# Editing a nanobody against a muconolactone isomerase domain-containing protein

The target is a muconolactone isomerase domain-containing protein from Bacteroidota.

Target sequence: MNRIAVITTKYASNYPDVDFEALKQKEIPMVMKWKEEGIIENFFVRTDANGAMLFFKDMEMEQVANKIESLPFFPYLEKVEYIDLNKIF

Starting nanobody, numbered sequentially along the chain: EVQLVESGGGLVQPGGSLTLSCAASGSISRVDPMAWYRQAPGKKRELVAGIDSGGSTKYMDSVKGRFTISRDNAKNSVYLQMNSLRAEDTAVYYCAARVYLAGPMRTLALYWGQGTLVTVSS

Predicted structure:
Amino acid sequence: MNRIAVITTKYASNYPDVDFEALKQKEIPMVMKWKEEGIIENFFVRTDANGAMLFFKDMEMEQVANKIESLPFFPYLEKVEYIDLNKIF
Amino acid sequence: EVQLVESGGGLVQPGGSLTLSCAASGSISRVDPMAWYRQAPGKKRELVAGIDSGGSTKYMDSVKGRFTISRDNAKNSVYLQMNSLRAEDTAVYYCAARVYLAGPMRTLALYWGQGTLVTVSS
Repeated sequence: MNRIAVITTKYASNYPDVDFEALKQKEIPMVMKWKEEGIIENFFVRTDANGAMLFFKDMEMEQVANKIESLPFFPYLEKVEYIDLNKIF
Repeated sequence: EVQLVESGGGLVQPGGSLTLSCAASGSISRVDPMAWYRQAPGKKRELVAGIDSGGSTKYMDSVKGRFTISRDNAKNSVYLQMNSLRAEDTAVYYCAARVYLAGPMRTLALYWGQGTLVTVSS
């Protein structure tokens, strides 16, 4: 089974005029829908809030990238990495 | 390491023109797509224009007919020709690209440039 890990980095202090709480409220329903559809296995937020990890199931890398780019946070994600993984357990 | 470097920003009068350039360098297998975003103070960063390696383009509504995006695939470069500039086009413009990294592992990453300021003012 393939997985794609998405690793994001943001530094909210670089965007003091942006209301990240408002963007979060728009983003939550989108990610929750992906969880309900079974296309995300795990979602983690860094303890310093400067990034996240999402694990997508059985999708192509370009499809995952398109979904990430649809998120309200995307314009402020200073780095996004997409890593193709084989699930061993 | 991959870097995106923008150039071409500056001060221009309303009705004027500028060309922005952005080059991706580093350990790159390919780049697709490439895009320009902009952010004015107090506003969201927004997509201005995008282009894929096949030449397919998209534009935000307010810049259609005034801005033209193009790319040079051999140089991993993207350009934004901005004509008929208006005060509301004043922003920091950022280059963005999906980059497939060179190497044995299949890796994709998004990269941003540092931004280039465009000011449209009398």

All structures and binding outcomes here are computed, not measured.

1. The modelled interface after L110F is more stable than that of the starting design. In the binder's CDR3, L110 lies against target F74 and V80 and makes a main-chain hydrogen bond with V80. Phenylalanine keeps that bond and the F74 contact, while its packing shifts from target V80 to E69. The broader ring probably fills this spot better, and the edit is carried forward.

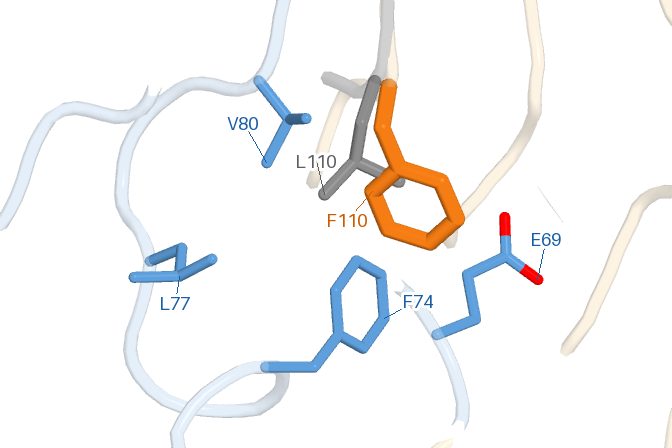
L110F beside target E69, F74, L77 and V80, with the old side chain gray, the new one orange and target residues blue. Throughout, dashed lines are the polar contacts of just the one model drawn; some don't hold up in repeat predictions, and the text doesn't count them.

2. R106Y+L108F, placed in the best design so far, shifts predicted binding sharply for the worse. Both original CDR3 residues touch target M61. Binder R106 also forms a salt bridge with target D84, and L108 holds target Y82 through packing and a backbone hydrogen bond. The variant cannot be placed reliably on the target, and this pair alone cannot separate lost charge from added bulk.

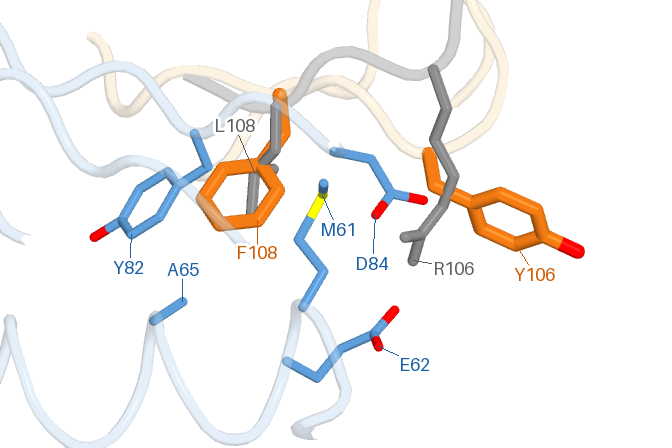
R106Y+L108F laid onto the earlier design's pose, with target M61, E62, A65, Y82 and D84.

3. Consider S29D, in CDR1. Relative to the best design so far, predicted affinity is essentially unchanged. Neither serine nor aspartate makes a lasting contact with the target, so the new charge presumably has little to act on. S29 stays.

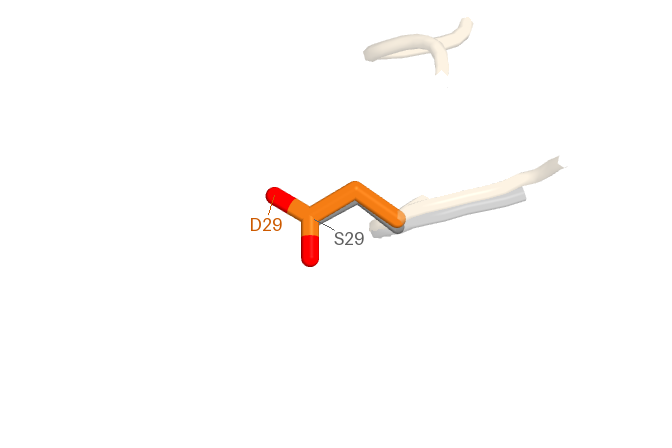
S29D, with no target residue close enough to draw.

4. The CDR3 edit M105H leaves computed binding about as it is. Methionine rests against target I83, whereas histidine finds no consistent partner. That hydrophobic contact appears to be worth little, and the edit is not kept.

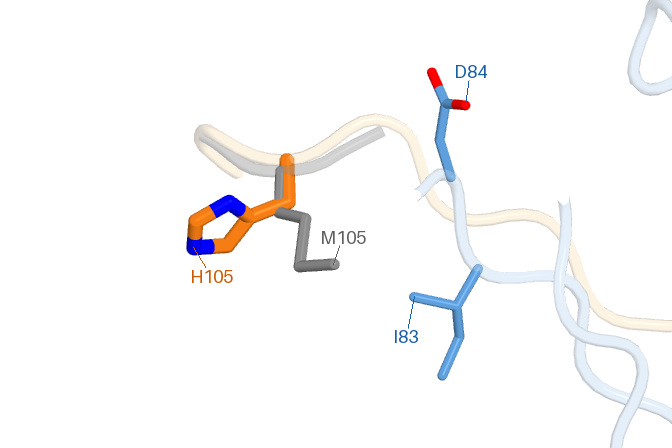
M105H with target I83 and D84.

5. Binding after R106S+F110A is predicted to be weaker. Serine removes the long, charged side chain that reaches target M61 and D84, and alanine removes the ring against target E69 and F74. No dependable binding mode emerges. Either truncation could be responsible, and both are dropped.

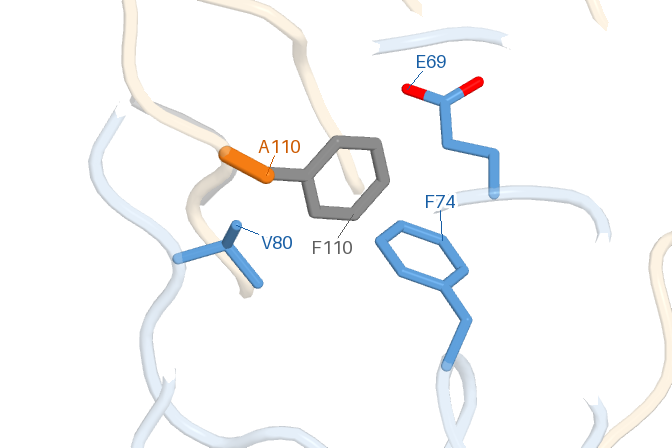
F110A with target E69, F74 and V80.

6. The modelled interface after A109S is about as stable as before. In CDR3, A109 only grazes the target strand at V80, E81 and Y82, and serine just brushes the first two. A hydroxyl on so short a side chain seems to add nothing, so alanine stays.

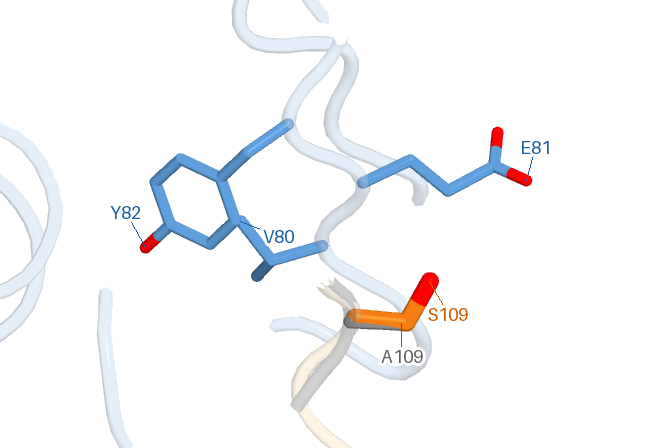
A109S with target V80, E81 and Y82.

7. L108F, placed alone in the best design so far, shifts predicted binding very unfavorably. Leucine fits against target M61 and Y82 while its backbone pairs with Y82, but with phenylalanine the binder has no well-defined position. The rigid ring may be too bulky to allow that pairing. This edit is enough to account for variant 2, which leaves the effect of R106Y unknown.

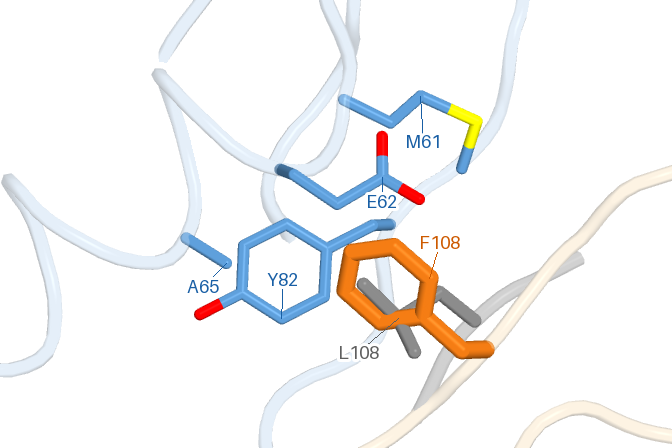
L108F with target M61, E62, A65 and Y82.

8. Consider F110R. Expected affinity falls far below that of the best design so far. The ring that meets target E69 and F74 is gone, and the model offers no trustworthy arrangement in its place. Although target E69 might seem to invite a positive charge, this site apparently wants a hydrophobic side chain.

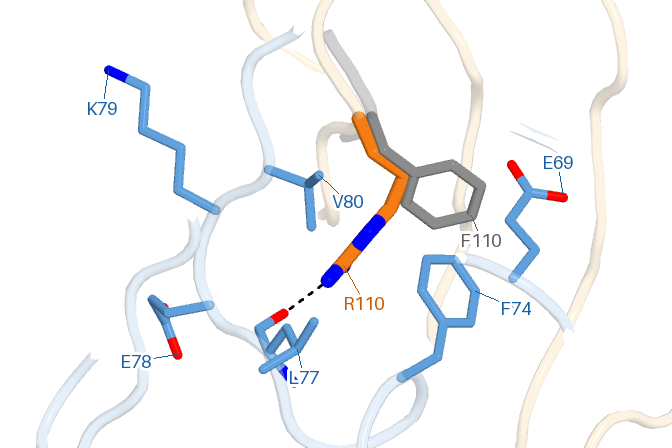
F110R with target E69, F74, L77, E78, K79 and V80.

9. In the binder's CDR3, Y100I greatly weakens predicted binding. Tyrosine both lies against and hydrogen-bonds to E62, on a target helix. Isoleucine is shorter, branched and has no hydroxyl to offer, which may explain why this variant does not settle into a clear pose.

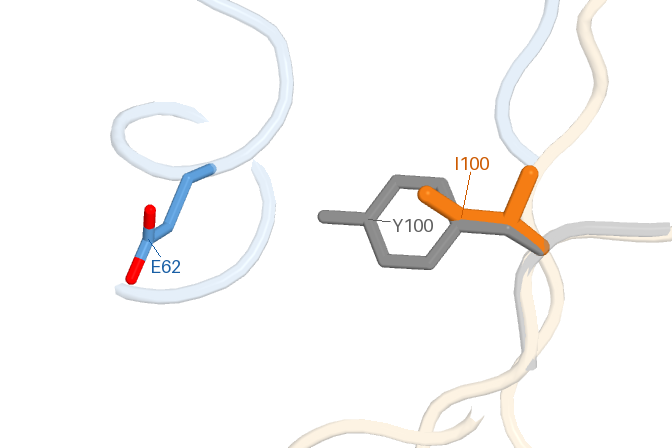
Y100I with target E62.

10. Binding after Y100N is computed to be weaker. Asparagine can donate a hydrogen bond, yet it does not hold target E62 as tyrosine does, and binder R106 also loses its contact with target M61. Polarity without the reach of tyrosine seems insufficient, so Y100 stays.

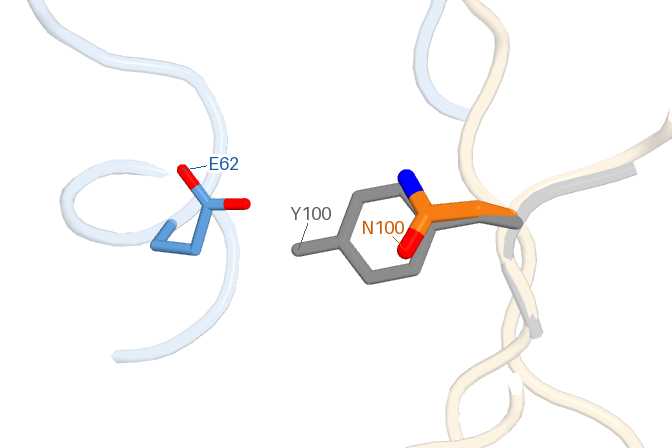
Y100N with target E62.

11. The modelled interface after P33R+M105A is much more stable. In CDR1, P33 has no regular partner, whereas arginine forms a salt bridge with target E69. In CDR3, alanine gives up the contact with target I83. Elsewhere, binder Y100 gains packing against target M61, and binder D32 comes up against target E62 despite their like charges. The new salt bridge is the likeliest source of the gain, but neither edit is tested alone. Both are carried forward.

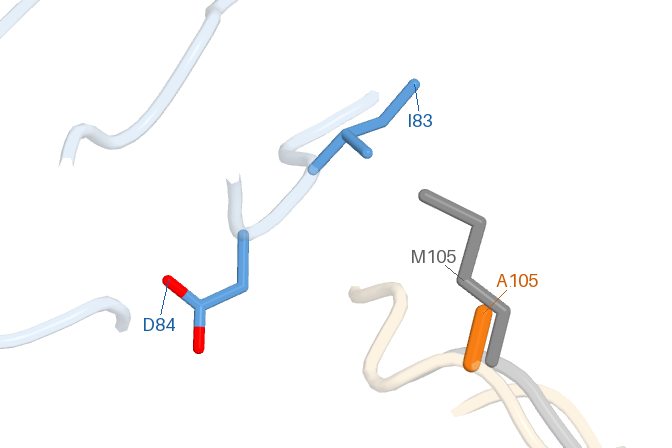
M105A with target I83 and D84.

12. D32N, placed in the best design so far, leaves predicted binding about where it was. This CDR1 edit replaces the like-charge contact with target E62 by a hydrogen bond and keeps the packing. However, binder R30 loses its salt bridge to that glutamate, and binder Y100 comes off target M61. The gains and losses plausibly cancel, and D32 stays.

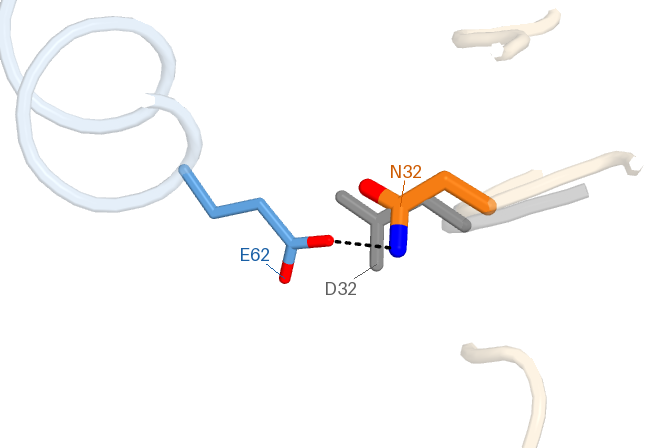
D32N with target E62.

13. Consider R98L, in CDR3. Relative to the best design so far, predicted affinity is greatly lowered. Arginine lies against target A65 and E69, hydrogen-bonds to N66 and forms a salt bridge with E69. Leucine offers only packing, against target A65 and Y82. Binder R33 picks up a hydrogen bond to target N66, but binder D32, Y100 and F110 lose their packing against target E62, M61 and E69, respectively. R98 thus appears to seat its neighbors as well as grip the helix.

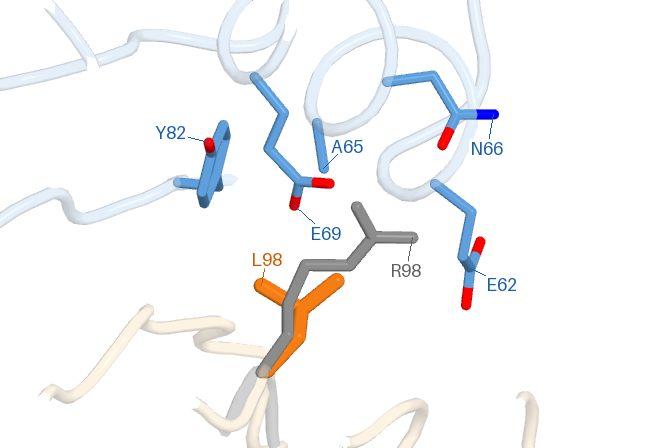
R98L with target E62, A65, N66, E69 and Y82.

14. At the same binder position, R98S severely weakens computed binding. Serine only skims target E69, and binder F110 shifts from that residue to target V80. Since neither a hydrophobic nor a small polar residue substitutes, the site probably needs arginine's combination of length and charge.

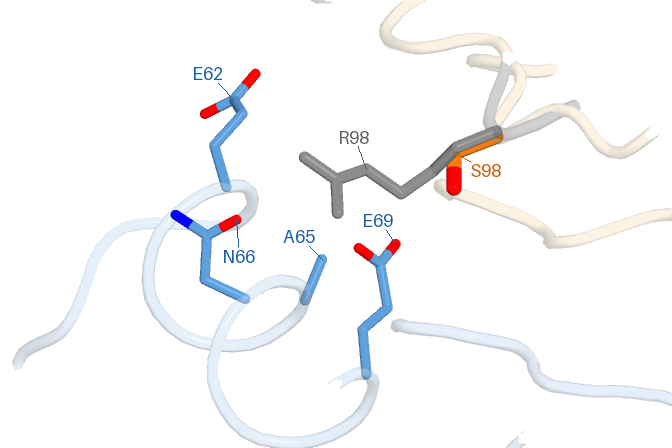
R98S with target E62, A65, N66 and E69.

15. Binding after A109V is predicted to be stronger. Where alanine scarcely reaches target V80 and E81, valine nestles against K79 and E81. Its branched side chain probably covers the aliphatic stems of these charged residues, as serine could not, and suits the extended backbone here. The edit is carried forward.

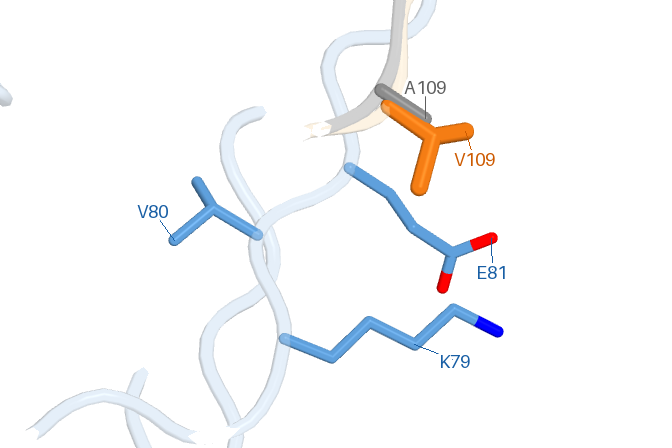
A109V with target K79, V80 and E81.

16. The modelled interface after D32Y is far less stable. Tyrosine still touches target E62 and removes the like charge, but binder R30 loses its salt bridge to that glutamate, and binder Y100 loses both its hydrogen bond and its packing there. The large ring probably crowds them out. D32N loses the same salt bridge at no net cost, which points to the displaced Y100 as the greater problem.

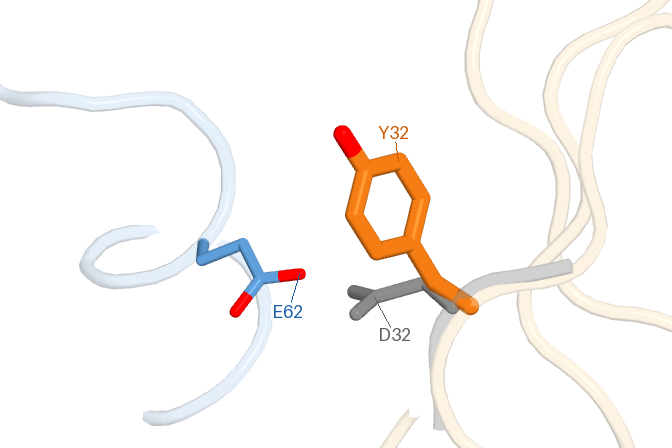
D32Y with target E62.

17. Y100K, placed in the best design so far, shifts expected binding strongly for the worse. Tyrosine covers target M61 and E62 and hydrogen-bonds to the latter, while lysine makes no persistent contact despite its complementary charge. Binder R106 also loses its packing against target M61 and its backbone hydrogen bond with D84. As variant 10 also suggests, the tyrosine may help brace this part of CDR3.

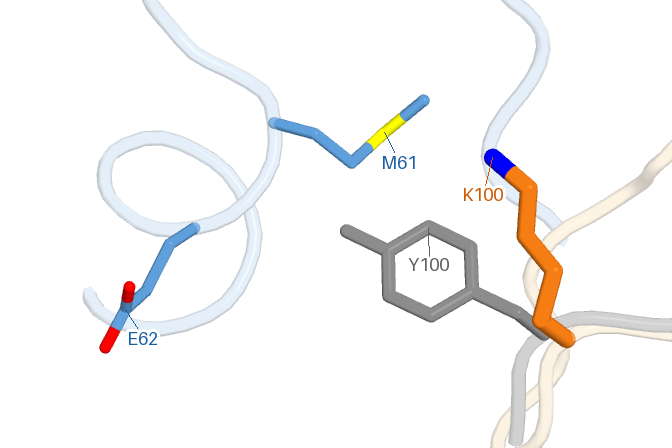
Y100K with target M61 and E62.

The best design overall is variant 15, which carries P33R+M105A+A109V+L110F. It is predicted to bind far better than the starting design, and its interface is modelled with confidence.

Final sequence: EVQLVESGGGLVQPGGSLTLSCAASGSISRVDRMAWYRQAPGKKRELVAGIDSGGSTKYMDSVKGRFTISRDNAKNSVYLQMNSLRAEDTAVYYCAARVYLAGPARTLVFYWGQGTLVTVSS

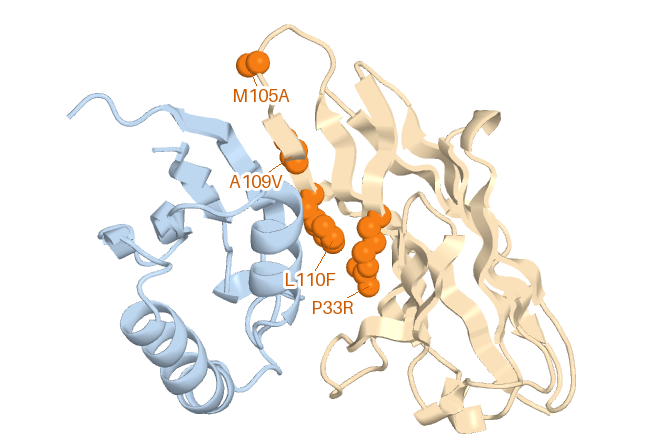
The final complex, with the target pale blue, the binder pale orange and the side chains that differ from the start as orange spheres.

Against this target, the predictions favor a CDR3 whose backbone pairs with the target strand at V80, Y82 and D84 and carries well-fitted hydrophobic side chains: leucine at binder position 108, valine at 109 and phenylalanine at 110. Along the target helix, they favor tyrosine at binder position 100, against target M61 and E62, and arginine at 98, and probably at 33, to pair with target E69. Binder R106 touches target M61, and framework R45 and W112 meet the target loop around P75, though none of these is edited alone.

Binder positions 29 and 105 look tolerant, and 32 accepts aspartate or asparagine. The predictions argue against an aromatic ring at binder position 32 or 108, arginine at 110, and replacing R98 or Y100. A positive charge near a target glutamate is not enough in itself, and is disfavored where it replaces a well-packed ring.